Interviewer: Which surface of the target does the binder cover?

Designer: The target is a bacterial ribonuclease P protein component, and the antibody Fv covers a mostly helical face and its neighboring loops. All structures and binding changes here are computed, not measured.

Interviewer: The target sequence: MNQASDAVEGFGFSKAKHLVKTDEISSVFSFNNRFSSEHFQVLAKPGKHEFARMAVIVSKKTARLASTRNYIKRVAREIFRLQQHQLAGLDMVIRIRRSFSSAEYPGIEQELLTQLERASQKFTRPQVQEVS

The starting antibody: VH: QVQLQESGPGLVAPSQSLSITCTVSGFPLTYKSVNWVRQPPGKGLEWLGMILPRGKTAYNSALKSRLSISKDNSKSQVFLKMNSLHTDDTARYYCARLGLSILNYWGQGTTVTVSS VL: DIVLTQSPASLSASVGETVTITCRASGNRQSVRAWYQQKQGKSPQLLVYYVGIRKDGVPSRFSGSGSGTQYSLKINSLQPDDFGSYYCQHQRRGITFGGGTKLEIK

Numbering is sequential along each chain. H: marks heavy-chain positions, L: light-chain ones, and target residues have no prefix.

The first trial changes K to Q at position H:32 and R to V at L:33. Is that beneficial?

Designer: H:K32 hydrogen-bonds to the Q86 backbone, while L:R33 forms a salt bridge with E109 and lies against L113. The pair is predicted to be detrimental. The binder shifts, the glutamine only grazes Q86 and T124, and the valine has no lasting contact. Losing those polar links probably outweighs new packing by L:Q30 and L:V32.

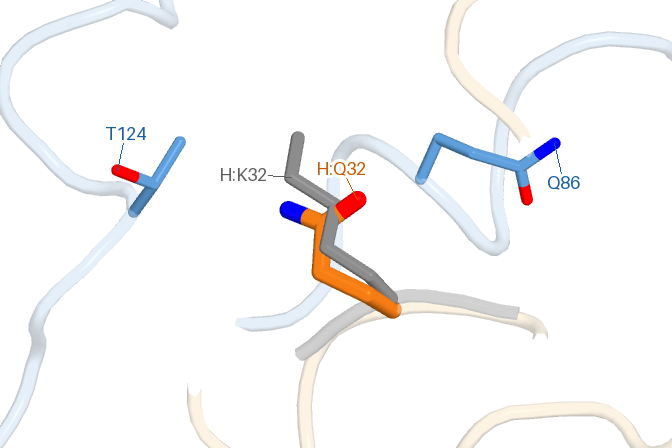
K to Q at H:32 near Q86 and T124, with the old side chain gray, the new one orange and target residues blue. These views use one predicted model apiece and draw its polar contacts as dashes; the discussion ignores those that don't recur across predictions.

Interviewer: Take G to P at H:99, R to G at L:33, Y to D at L:50 and R to K at L:92. Does the variant hold on as well?

Designer: H:G99 skims Q83 and Q86, L:R33 pairs with E109, L:Y50 rests on L113 and T114, and L:R92 brushes F11. Predicted binding is far weaker, with no reliable placement on the target. Aspartate may suit this acidic helix poorly, but no mutation is isolated.

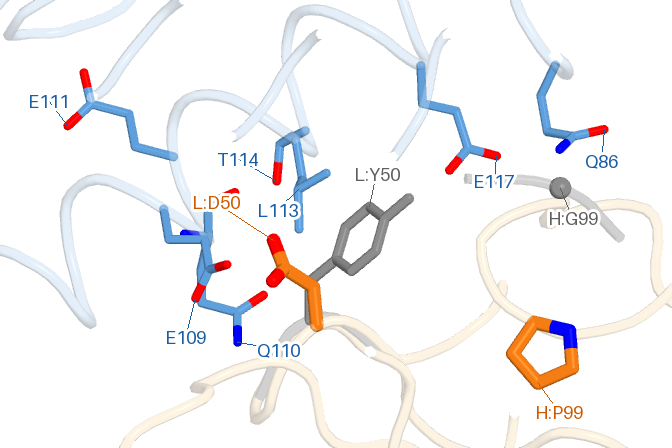
Y to D at L:50 and G to P at H:99, overlaid on the parent's pose near Q86, L113 and T114.

Interviewer: Would Y to E at H:31, R to Q at H:54, G to S at H:99 and R to K at L:92 hurt the grip?

Designer: All make only glancing contacts: H:Y31 around H85 and F123, H:R54 with F51, and the other two as before. The predicted grip weakens greatly, and no convincing complex emerges. Such faint contacts don't explain the loss.

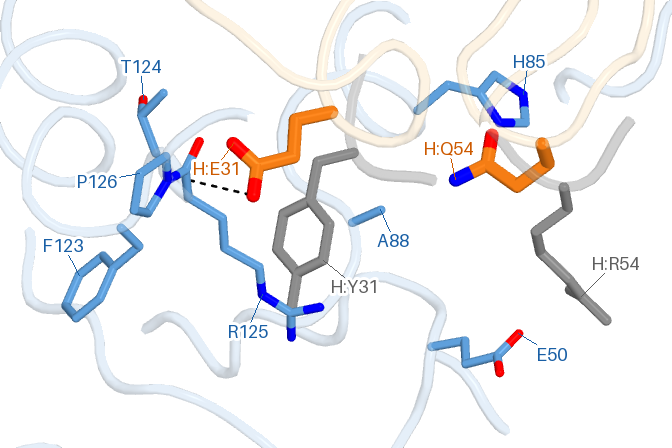
Y to E at H:31 and R to Q at H:54, near E50, H85 and F123.

Interviewer: Do L to Y at H:100 and Y to D at L:49 reduce binding?

Designer: H:L100 nestles among Q83, Q86, L87, L116 and E117, while framework residue L:Y49 has no stable contact. Predicted binding drops sharply, leaving the pose uncertain. Tyrosine may be too bulky for that pocket, though the aspartate could contribute.

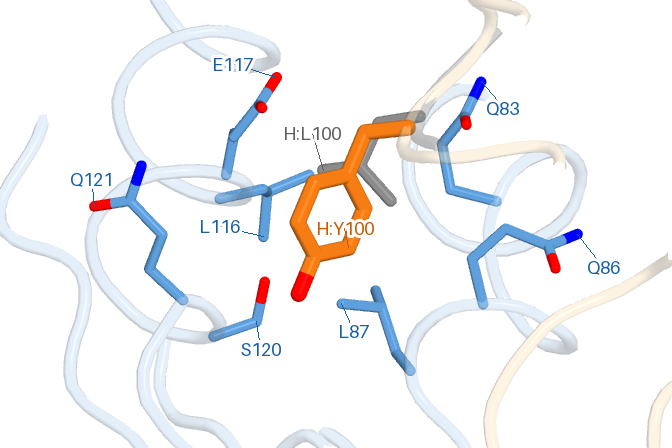
L to Y at H:100, overlaid on the parent's pose among Q83, L87, L116 and E117.

Interviewer: How would you classify P to S at H:28, S to Q at H:33, I to D at H:102 and R to W at L:93?

Designer: H:P28 touches P126, H:S33 hydrogen-bonds to Q86, H:I102 has no steady partner, and L:R93 touches S5. The set is predicted to be strongly affinity-reducing, with no dependable pose. Glutamine may be too long to keep serine's bonds, but any of the four could be responsible.

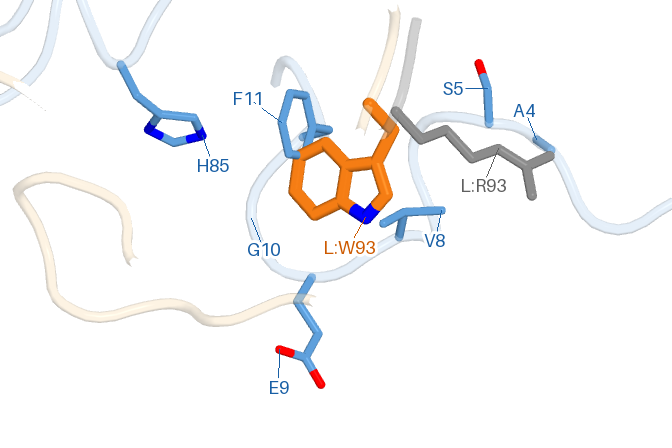
R to W at L:93, overlaid on the parent's pose near S5, V8 and F11.

Interviewer: Are K to F at H:32, P to N at H:53, A to M at H:58 and L to Y at H:100 beneficial together?

Designer: H:K32 bonds to Q86, H:P53 sits against H85, H:A58 makes no regular contact, and H:L100 fills its pocket. The computed effect is severely detrimental, without a credible pose. Tyrosine at H:100 again looks suspect, though again it has company.

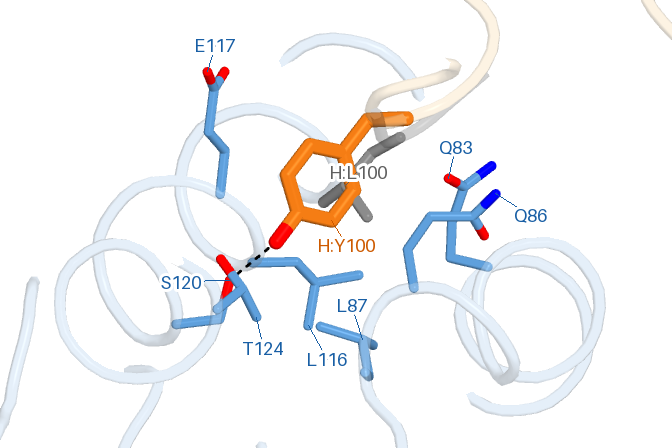
L to Y at H:100, with Q86, L87, L116 and E117.

Interviewer: Does the antibody hold on as well with Y to V at H:31, L to G at H:52, P to N at H:53 and R to V at L:92?

Designer: H:L52 and H:P53 both press on H85, while H:Y31 and L:R92 are peripheral. The modelled hold is much poorer. Asparagine bonds to the H85 backbone, but glycine loses contact, H:L98 leaves Q86, and H:S101 loses its backbone bond to Q83. The new bond apparently cannot make up for these losses.

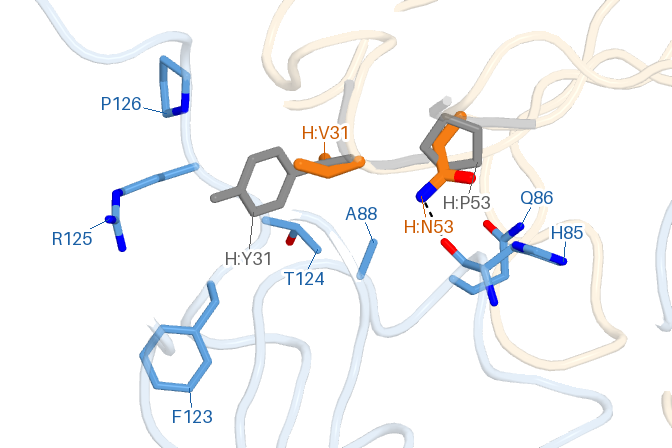
Y to V at H:31 and P to N at H:53, near H85 and Q86.

Interviewer: Would G to V at H:99 alone hurt the grip?

Designer: The glycine only skims Q83 and Q86. Valine is predicted to weaken binding drastically, and no trustworthy pose remains. Since the proline and serine variants also fare badly, this loop probably needs glycine's small size or backbone freedom.

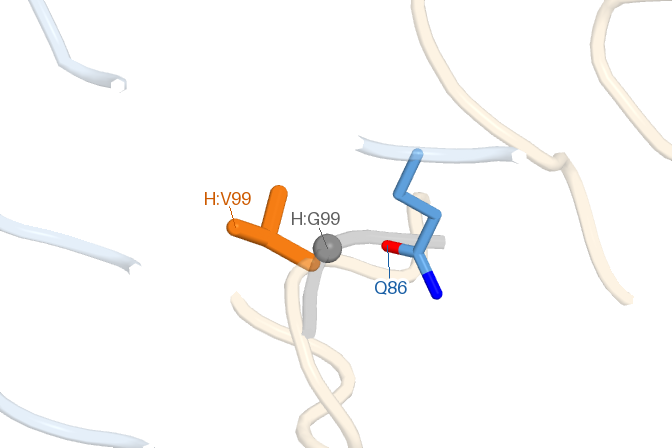
G to V at H:99, beside Q86.

Interviewer: Does P to S at H:28 alone reduce binding?

Designer: The proline leans on P126. The mutation increases predicted binding, so this becomes the parent sequence. Serine keeps that contact and adds a backbone-to-backbone hydrogen bond with T124, plausibly using the amide hydrogen that proline lacks. H:F27 and H:Y31 also reach T124, and H:K32 bonds to S120. The earlier losing set evidently masked a helpful mutation.

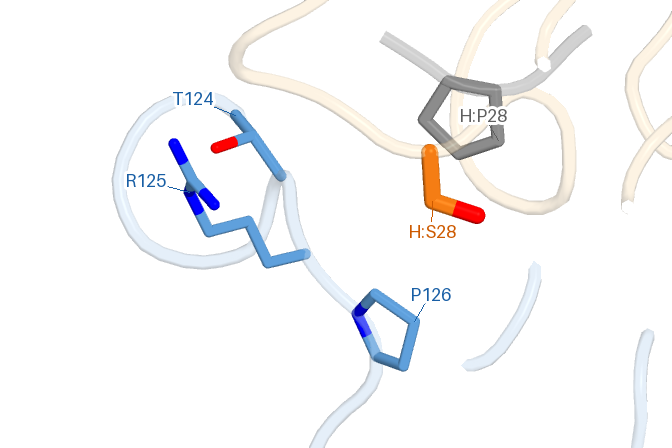
P to S at H:28, beside T124, R125 and P126.

Interviewer: Classify L to I at H:98, I to V at H:102, Y to G at L:50 and R to S at L:93.

Designer: H:L98 rests on Q86, H:I102 grazes E117, and L:R93 grazes V8 and E9. L:Y50 covers L113, T114 and E117 and bonds to Q110. The prediction is heavily affinity-reducing, with no settled pose. Removing that broad aromatic ring is a plausible cause.

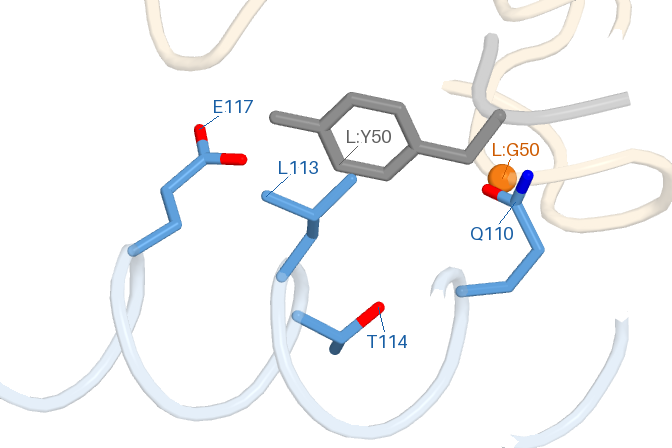
Y to G at L:50, facing Q110, L113, T114 and E117.

Interviewer: Can R to D at H:54 with S to T at H:101 be considered beneficial?

Designer: H:R54 brushes E50 and F51, and H:S101 hydrogen-bonds to Q83. The pair is predicted to be beneficial and joins the parent sequence. The binder shifts: threonine's backbone bonds to E117, aspartate grazes H85, H:T30 and H:Y31 meet E50, and H:S28 lets go of T124 and P126. The new seating may explain the gain, but neither mutation can take sole credit.

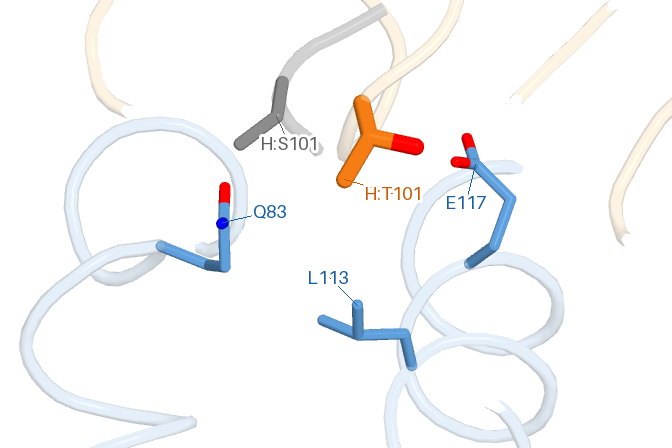
S to T at H:101, with Q83, L113 and E117.

Interviewer: With K to S at H:32, I to K at H:102, R to V at L:33 and Y to H at L:50, does it hold on as well?

Designer: H:K32 now bonds to S120, H:I102 touches E117, L:R33 engages E109 and Q110, and L:Y50 spans L113, T114 and E117. The expected hold is far weaker. In a shifted pose, serine and valine lose contact and histidine covers less of the helix. The new lysine forms a salt bridge with E117, seemingly too little compensation.

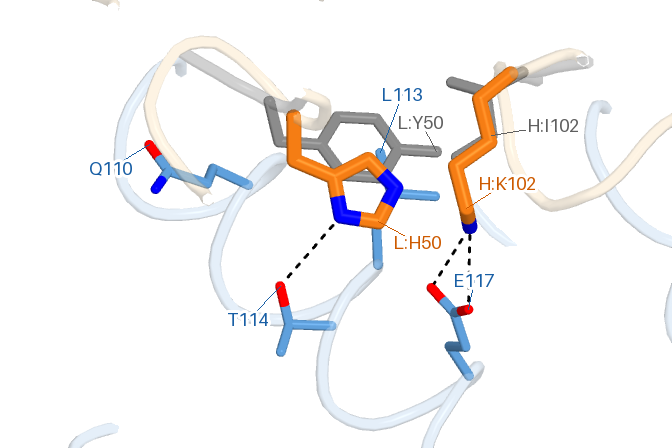
Y to H at L:50 and I to K at H:102 near L113 and E117, with the old binder overlaid on the new pose.

Interviewer: Would L to Y at H:52 and I to H at H:102 hurt the grip?

Designer: These residues lie against H85 and E117, respectively. Yes, predicted binding weakens. Tyrosine touches H85 and Q86, and histidine bonds to E117, but the binder moves and H:T30 and H:Y31 leave E50. The rings may gain local contacts at the expense of overall fit.

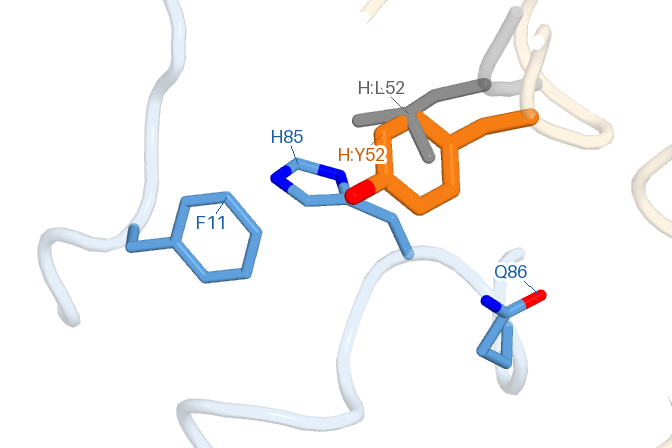
L to Y at H:52, near F11, H85 and Q86.

Interviewer: Do L to M at H:52, D to N at H:54, L to Q at H:98 and Y to W at L:49 reduce binding?

Designer: H:L52 contacts H85, H:D54 grazes it, H:L98 contacts Q86, and L:Y49 just reaches Q121. Computed binding increases, and all four enter the parent sequence. Methionine spans F11 and H85, asparagine stays peripheral, glutamine keeps Q86, and tryptophan lies on E117 and R118. The broader packing may outweigh the loss of L:R33's salt bridge, though individual contributions are unresolved.

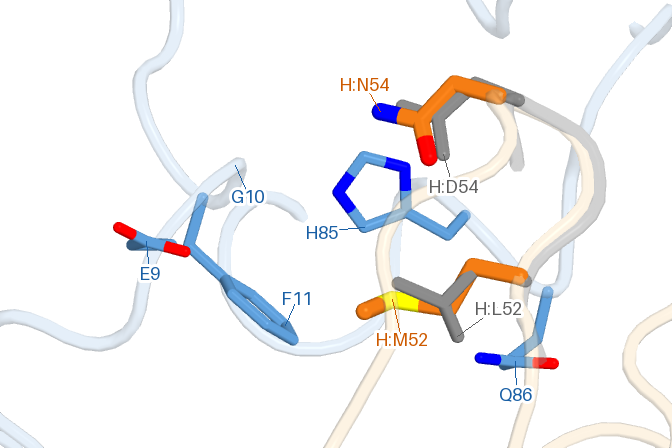
L to M at H:52 and D to N at H:54, near G10, F11 and H85.

Interviewer: How do you classify F to L at H:27, T to N at H:30, S to T at H:33 and L to E at H:100?

Designer: H:F27 touches T124, H:T30 touches E50, H:S33 bonds to Q86, and H:L100 sits among L87, L113 and L116. The set is predicted to be sharply affinity-reducing, with no well-defined pose. Placing a negative charge among leucines and beside E117 is the likeliest problem.

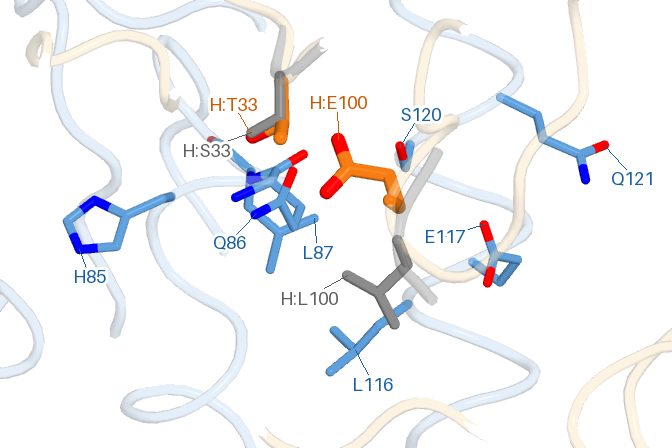
L to E at H:100 and S to T at H:33, overlaid on the parent's pose near Q86, L116 and E117.

Interviewer: Which design is best overall?

Designer: The one carrying H:S28, H:M52, H:N54, H:Q98, H:T101 and L:W49. It has a confidently modelled interface and far better predicted binding than the start.

Its sequence: VH: QVQLQESGPGLVAPSQSLSITCTVSGFSLTYKSVNWVRQPPGKGLEWLGMIMPNGKTAYNSALKSRLSISKDNSKSQVFLKMNSLHTDDTARYYCARQGLTILNYWGQGTTVTVSS VL: DIVLTQSPASLSASVGETVTITCRASGNRQSVRAWYQQKQGKSPQLLVWYVGIRKDGVPSRFSGSGSGTQYSLKINSLQPDDFGSYYCQHQRRGITFGGGTKLEIK

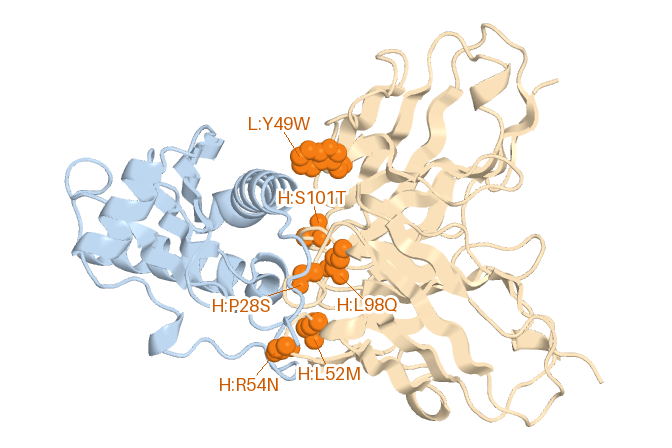
The final complex, with the target pale blue, the binder pale orange and side chains that differ from the start as orange spheres.

Interviewer: What does this target want from a binder?

Designer: The predictions favor leucine at H:100 in the pocket around L87, L113 and L116, with glycine beside it at H:99. They favor aromatics at L:49 and L:50 along the helix bearing E117, and flexible, nonpolar methionine at H:52 across F11 and H85. Polar partners complete the interface: H:S33 for Q86, H:K32 for S120, H:T101 for E117 and L:R33 for Q110. Serine at H:28 offers its backbone to the target's tail, finally at R125.

They disfavor replacing H:G99 and, on the less certain evidence of combined mutations, bulk or charge at H:100, smaller residues at L:50, and giving up H:K32 or L:R33.